The target is a bacterial cupin domain protein.

Target sequence: MSNKVRFLKFSDFNWEGVEVKQYKDERNTWLNVSRRVIVGKSGENTKFHVRYFEIAPGGYSTLEKHRHEHVVICVRGNGLAVAGDDVYEMNFMDVIYIGSNVPHQFINQSDEPFGFICIVDAKRDKPKLLKRSEIFELLKSEKVSKVVRIPETYPIQV

Starting minibinder sequence: MSEEEKAEKQMDKFLELIKELNFKEAAKVLKKSKKPDHAYSVAKNFAQLNYPGYPKLKEIQEKFEKGEIGSKEAAKLLAEAMEEVEEEEKKEKQ

Folding the sequences together gives this model.
């Protein structure tokens, strides 16, 4: 099979042949996020996927957790990563590792796009929304409570 | 106990009262709060999660954002307003 090598030309925060997709089908838990699968969905036989996410100004990813891990590298603009009970500023080439079942959310409080590369397992579990009790644990952190984005449409989990 | 430890204990009590939906007592605890900004952030997030679509809750948040009220007053008003919402919801279920 010919998918032993793929070379993708970068231009303007896209890669040749890579489709820009909406972040998720539901719109209840996030705002103004797009995604691109750079490696993993074009016949590659790989154990990981390499994805690019972009959050427009004022946007945020879903507050969630899952068993699979993230490696996240900021490559455009800047933003915030809520991870566990703390908040991390993500600037160009900053890296955050997010381990199994650590609650997390990426937030763009700037006036420019916030873009990051995300590396995850190819075979991975479906993300879970946080329960009310888990949200309260996050709110015990003053840093998190001041920045976390929980939209009114966020489904309440028991 | 240090002043910081006292402030953290007061905040822990506030958090537990909000979790229990005991908004009346949560508002009372705020009188002595040394962490009004944190209390406001908790009350705001809880209101958005549990009581979407109630205009009074949004109005209080807007007043705080405009600087018309401080964080302690805003947190207190949010707790009191959530008590009212809970009372209204109980009547509608009867």
């Amino acid at each position: 099979m010919s998918n032993k090598v793929r070379f993708l030309k970068f231009s303007d925060f896209n890669w040749e042949g890579v489709e820009v997709k909406q972040y998720k089908d539901e719109r209840n838990t996030w705002l103004n996020v797009s995604r691109r699968v750079i490696v993993g969905k074009s016949g590659e036989n790989t154990k990981f996927h390499v994805r690019y996410f972009e959050i427009a100004p004022g946007g945020y990813s879903t507050l969630e957790k899952h068993r699979h891990e993230h490696v996240v590298i900021c490559v455009r603009g800047n933003g915030l990563a809520v991870a566990g009970d703390d908040v991390y500023e993500m600037n160009f080439m900053d890296v955050i590792y997010i381990g199994s079942n650590v609650p997390h959310q990426f937030i763009n409080q700037s006036d420019e796009p916030f873009g990051f590369i995300c590396i995850v397992d190819a075979k991975r579990d479906k993300p879970k929304l946080l329960k009310r009790s888990e949200i309260f644990e996050l709110l015990k952190s003053e840093k998190v409570s001041k920045v976390v984005r929980i939209p009114e449409t966020y489904p309440i989990q028991v | 106990m240090s002043e910081e430890e006292k402030a953290e204990k007061q905040m822990d009590k506030f958090l537990e009262l909000i979790k229990e939906l005991n908004f009346k007592e949560a508002a009372k605890v705020l009188k002595k709060s040394k962490k009004p900004d944190h209390a406001y952030s908790v009350a705001k997030n809880f209101a958005q999660l549990n009581y979407p679509g109630y205009p009074k809750l949004k109005e209080i948040q807007e007043k705080f954002e405009k600087g018309e009220i401080g964080s302690k007053e805003a947190a207190k008003l949010l707790a009191e307003a959530m008590e009212e919402v809970e009372e209204e919801e109980k009547k509608e279920k009867q």

Every structure and binding outcome here is predicted from a modeled interface, not measured.

## Mutant 1: H38T and F46Y

What do H38T and F46Y do in the binder's third helix? Predicted affinity is far lower than for the starting design, which remains the baseline.

Binder H38 hydrogen-bonds to the backbone of target L139 and rests against K140 and E142, while binder F46 meets target F136. The mutant cannot be placed reliably on the target. Threonine may be too short for that hydrogen bond, though tyrosine's added hydroxyl could also matter.

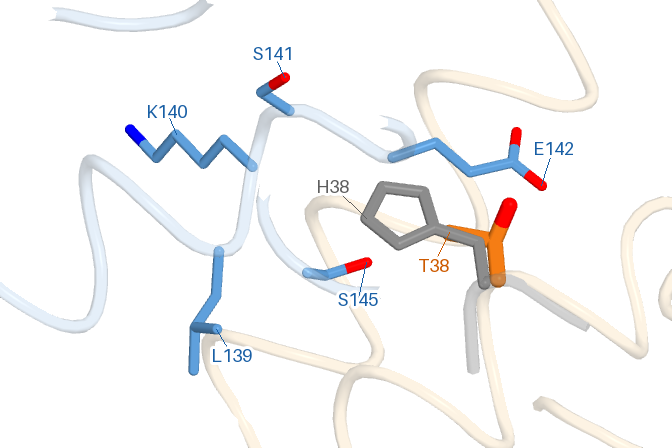
H38T is overlaid on the baseline pose near target L139, K140 and E142, with the old side chain gray, the new one orange and target residues blue. These views use one predicted model apiece and draw its polar contacts as dashes; the text goes by what most predictions agree on, which may be fewer bonds.

## Mutant 2: H38Y, F46L and K58W

How about H38Y and F46L, with K58W in helix 4? This set is predicted to destabilize the complex severely and is dropped.

Besides altering the same two sites, it removes the charge behind binder K58's salt bridge to target E152. No dependable binding arrangement emerges, and the three effects cannot be separated.

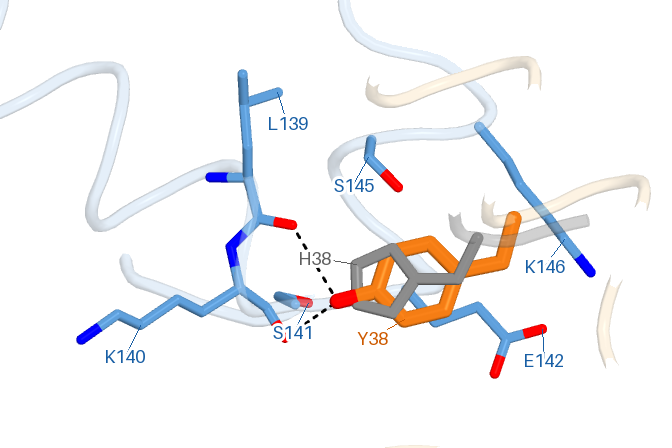
H38Y is shown with target L139, K140, E142 and K146.

## Mutant 3: S41G

What happens when S41G removes a side chain from helix 3? Predicted affinity is higher, and this mutant becomes the baseline.

The serine sits against target S145 and K146, whereas glycine only grazes S145. Reduced contact does not itself explain a gain, and glycine usually costs helix stability. Perhaps the extra room lets neighboring residues settle better against the target.

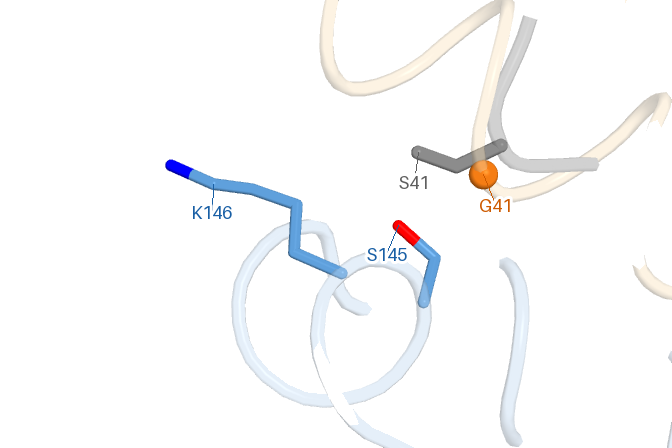
S41G appears opposite target S145 and K146.

## Mutant 4: K19W

Does K19W, a large aromatic replacement in helix 1, help? The mutant is expected to be a weaker binder, so lysine stays.

Binder K19 lies against target F136. Tryptophan keeps that contact and also reaches target R132 and S133. Touching more residues is evidently not enough, possibly because the rigid ring suits this partly polar patch less well than a flexible lysine.

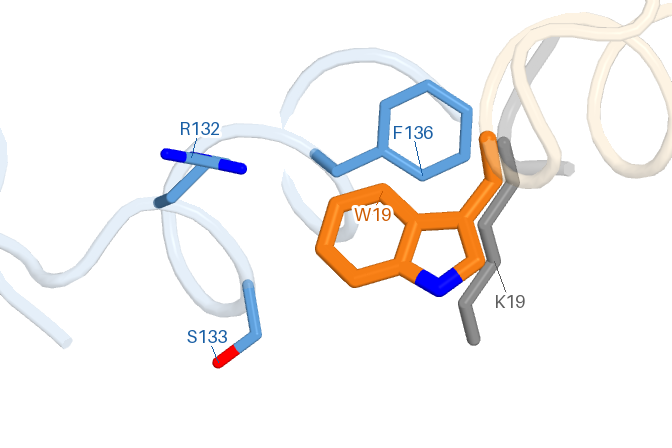
K19W is drawn beside target R132, S133 and F136.

## Mutant 5: L15Q, N45I and L49D

What if L15Q in helix 1 joins N45I and L49D in helix 3? The predicted effect is strongly negative, and none is kept.

In the baseline, binder L15 contacts target F136 and K140, and binder L49 contacts R132 and I135. Binder N45 touches target L139 and I150 and hydrogen-bonds to the S145 backbone. The mutant's placement is uncertain, but making both leucines polar plausibly costs hydrophobic packing, and an isoleucine side chain cannot supply that hydrogen bond.

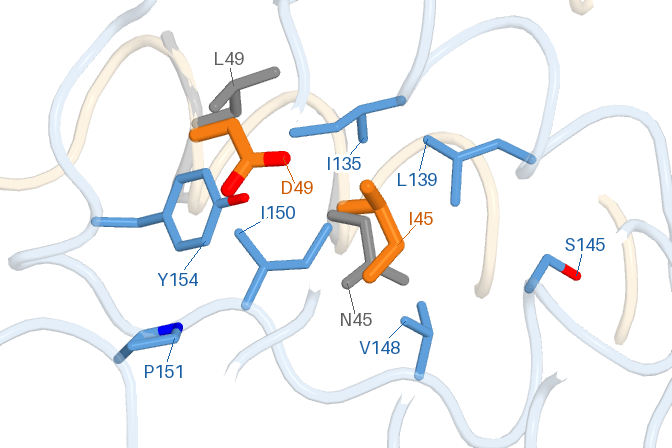
N45I and L49D are overlaid on the baseline pose near target I135, L139, S145 and I150.

## Mutant 6: L15V, H38E and K58L

How do L15V, H38E and K58L fare across three binder helices? They are predicted to impair binding greatly, leaving the baseline unchanged.

There is no trustworthy model of the new contacts. Binder K58 only brushes target E152 in this baseline, so suspicion falls more on the other two. Valine shortens the reach toward target F136, and glutamate would put a negative charge near target E142.

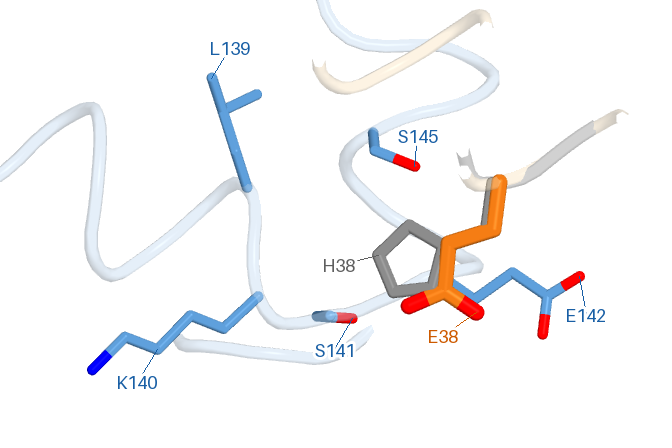
H38E is superimposed on the baseline pose beside target L139, K140 and E142.

## Mutant 7: K35T and K58R

What comes of pairing K35T, in a binder loop, with K58R? Predicted affinity is lower, and both lysines stay.

Binder position 35 skims target E142 before and after. Arginine at 58 turns a marginal contact with target E152 into a salt bridge. That looks favorable, so the contacts do not explain the result, although losing a positive charge near E142 might contribute.

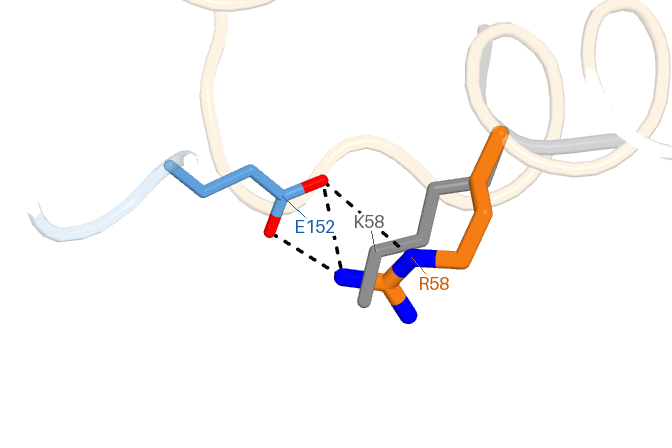
K58R is shown with target E152.

## Mutant 8: I18V and N50L

Is there anything to gain from I18V in helix 1 and N50L in helix 3? This mutant is expected to be a much weaker binder and is set aside.

Leucine loses binder N50's hydrogen bond to target R132, leaving a glancing contact, and valine gives up binder I18's light touch on F136. Meanwhile, binder F46 takes over from V42 against target L139. The lost hydrogen bond is a plausible cause, but it is not tested alone.

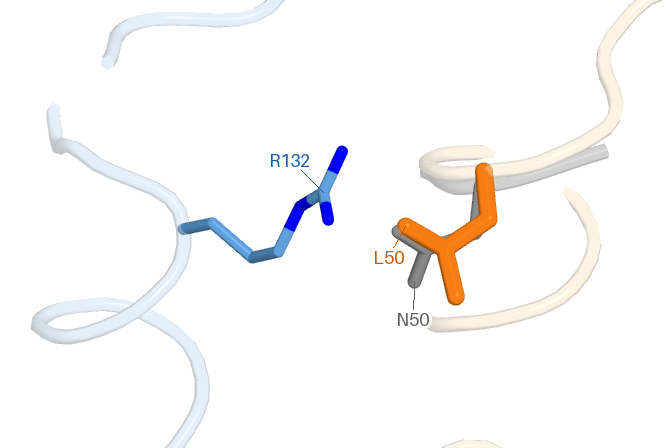
N50L appears next to target R132.

## Mutant 9: P52V

What does P52V do in the loop after helix 3? On its own, it is predicted to destabilize the complex greatly, so proline remains.

Binder P52 leans against target E152, while the valine mutant has no well-defined position on the target. Because proline's ring restricts the backbone, it may hold this loop in a shape that valine cannot maintain.

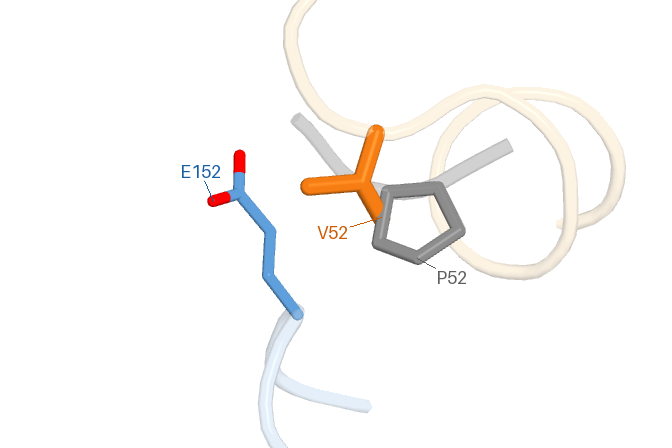
P52V is drawn alongside target E152.

## Mutant 10: E20D and Q48R

How does the binder respond to E20D in helix 1 and Q48R in helix 3? The pair is predicted to improve binding, and both enter the baseline.

Glutamine only grazes target I150 and E152, but arginine settles against E152, where its positive charge should be welcome. Binder L49 also gains contact with target I156. Position 20 makes no consistent contact in either form, making Q48R the likelier contributor, though neither is isolated.

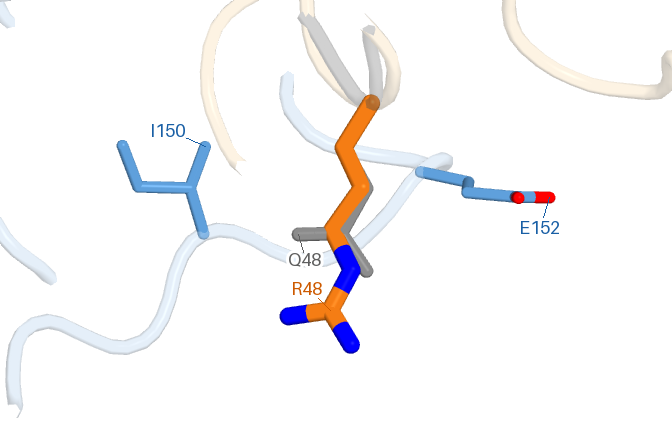
Q48R is shown near target I150 and E152.

## Mutant 11: L49F

Does L49F, a larger hydrophobic residue, suit helix 3? Predicted affinity is much lower, and leucine is retained.

Leucine contacts target I135 and I156. Phenylalanine adds R132 and I150, but further along the helix, binder H38 loses contact with target K140. The ring may gain its local contacts by shifting the helix out of its preferred position.

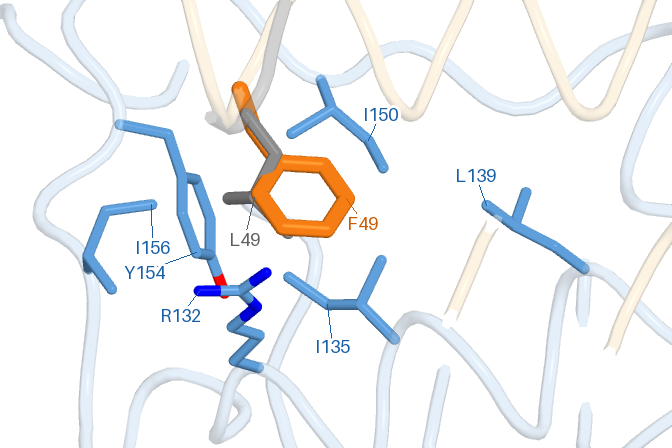
L49F is shown among target R132, I135, I150 and I156.

## Mutant 12: L15M, Y54K and E86K

What follows from L15M in helix 1, Y54K in a loop and E86K in helix 5? Together they are predicted to stabilize the complex, and all three carry forward.

Methionine preserves leucine's contacts with target F136 and K140, and binder I18 now rests against F136 too. A flexible methionine may let this cluster fit more closely. Neither new lysine consistently touches the target, but they make the binder more positive, so the credit cannot be assigned.

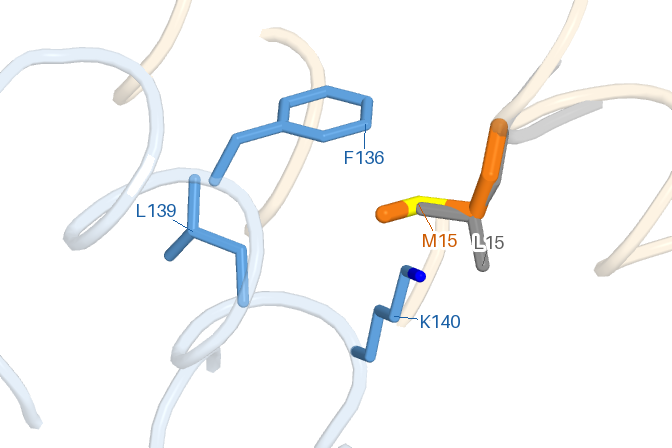
L15M appears with target F136, L139 and K140.

## Mutant 13: V42M

What about another methionine, V42M in helix 3? Here the predicted effect is strongly negative, so the baseline keeps valine.

Binder V42 sits against target L139. Methionine extends to F136 as well, while binder M15 and I18 both lose their contact with that ring. The longer side chain appears to crowd helix 1 away from its partner.

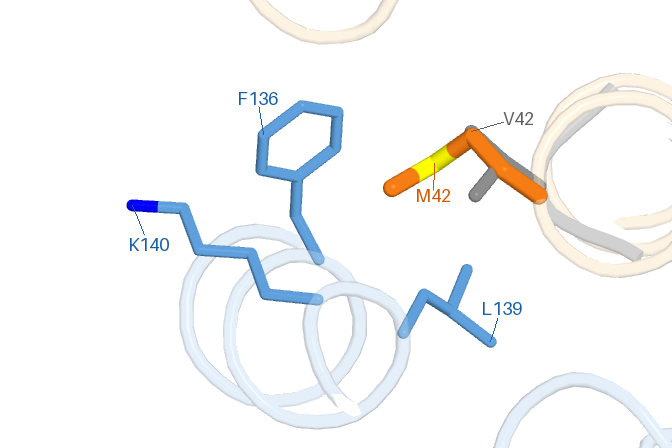
V42M is drawn with target F136, L139 and K140.

## Mutant 14: G53R

Does G53R, which adds a positive charge to the loop after helix 3, make a difference? Predicted affinity is essentially unchanged, and glycine stays.

Both residues make a backbone hydrogen bond with target E152. Arginine adds no salt bridge in the model, which suggests that this position contributes mainly through its main chain.

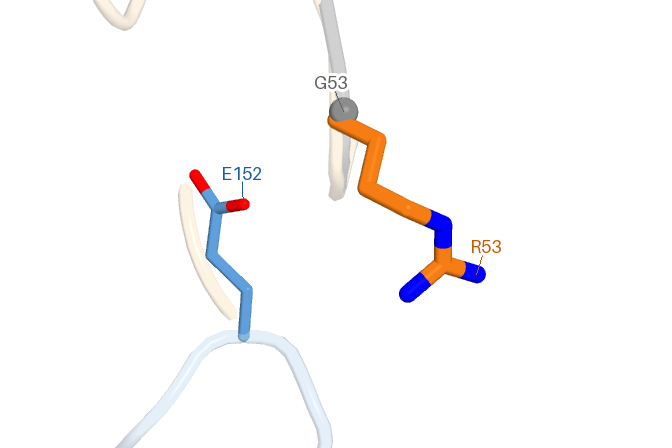
G53R is shown beside target E152.

## Mutant 15: F46I

What happens when F46I takes an aromatic ring out of helix 3? The predicted effect is about neutral, and the replacement is not adopted.

Phenylalanine contacts target F136, whereas isoleucine contacts L139. Binder H38 gains contact with target S141, but binder D37 comes close to the like-charged target E142. These gains and losses may roughly cancel.

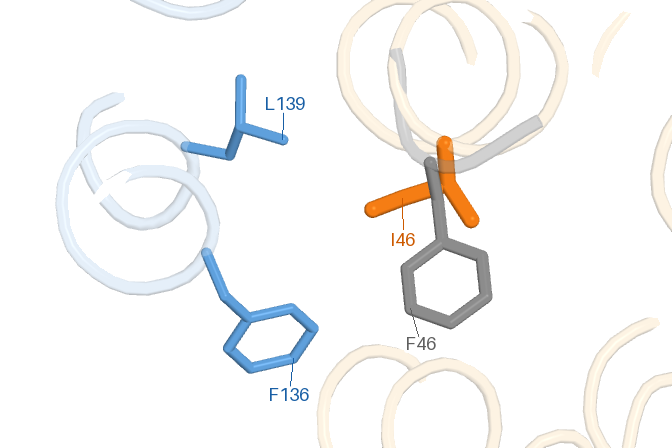
F46I appears near target F136 and L139.

## Mutant 16: M15L and H38E

How does the reversion M15L fare alongside H38E? The result is expected to be a far weaker binder and is discarded.

Its new contacts cannot be modeled reliably. Leucine at 15 is tolerated in earlier baselines, which points toward H38E. A charged glutamate cannot donate a hydrogen bond to the target L139 backbone as histidine can, and it may repel target E142.

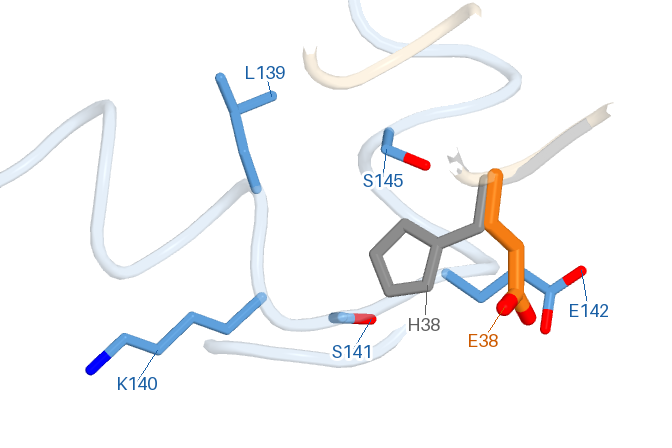
H38E is laid over the baseline pose near target L139, K140 and E142.

## Mutant 17: V42G, N45R and R48K

What do V42G, N45R and R48K do together in helix 3? They are predicted to impair binding severely, and the baseline stands.

No clear docking position emerges. Glycine removes the side chain that meets target L139, arginine may be too bulky for asparagine's place by target L139 and I150, and lysine keeps the charge near target E152 but changes its shape. Any of these could contribute.

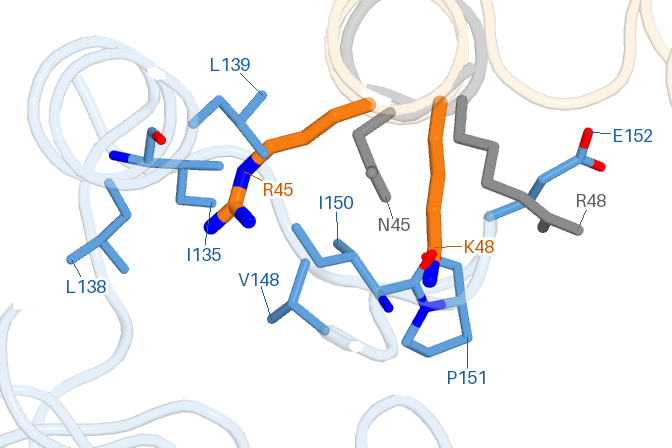
N45R and R48K are overlaid on the baseline pose among target L139, I150 and E152.

## Mutant 18: H38K, P52E and G53H

What if H38K accompanies the loop replacements P52E and G53H? Predicted affinity is far lower, so none carries forward.

The mutant's placement is unresolved. Lysine may not reproduce histidine's fit against target L139, K140 and E142. Binder P52 only brushes target E152 in this baseline, but glutamate there could repel it and loosen the loop, disturbing the backbone hydrogen bond at binder position 53.

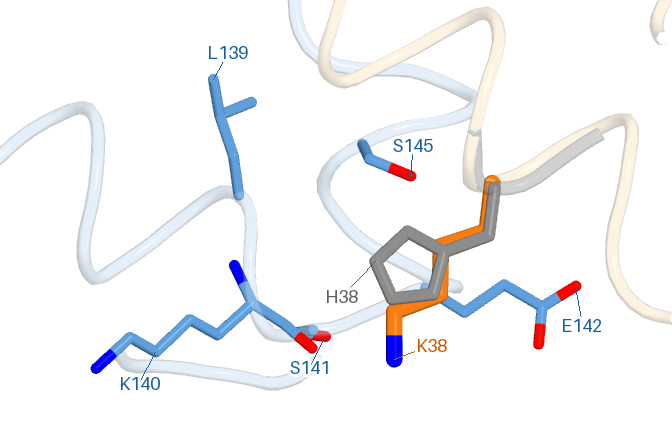
H38K is superimposed on the baseline pose with target L139, K140 and E142.

## What this target wants from a binder

The best design is mutant 12, carrying L15M, E20D, S41G, Q48R, Y54K and E86K. Its predicted affinity is far higher than the starting design's, and its interface is modeled with confidence.

Final sequence: MSEEEKAEKQMDKFMELIKDLNFKEAAKVLKKSKKPDHAYGVAKNFARLNYPGKPKLKEIQEKFEKGEIGSKEAAKLLAEAMEEVKEEEKKEKQ

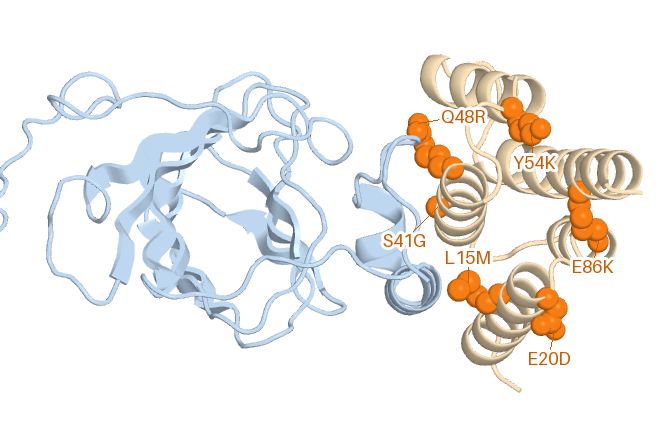
The final complex shows the target in pale blue and the binder in pale orange, with side chains that differ from the start as orange spheres.

The predictions favor closely fitted hydrophobic side chains: binder M15, I18 and F46 around target F136, with K19 alongside; binder V42 against L139; and binder L49 against I135 and I150. Position 46 also accepts isoleucine.

Around that core, they favor polar partners: histidine at binder position 38 for the target L139 backbone, asparagine at 45 beside L139 and I150, asparagine at 50 for R132, and arginine at 48 beside E152. These preferences are less certain because they come from combined replacements. Single replacements support glycine over serine at 41 and proline over valine at 52, while position 53 keeps its backbone hydrogen bond as either glycine or arginine.

The predictions argue against extra bulk at binder positions 19, 42 and 49, even though it adds contacts, and every mutant that replaces H38 has much lower predicted affinity. They favor designs that preserve the shared fit around target F136 and L139 and the hydrogen bonds that flank it.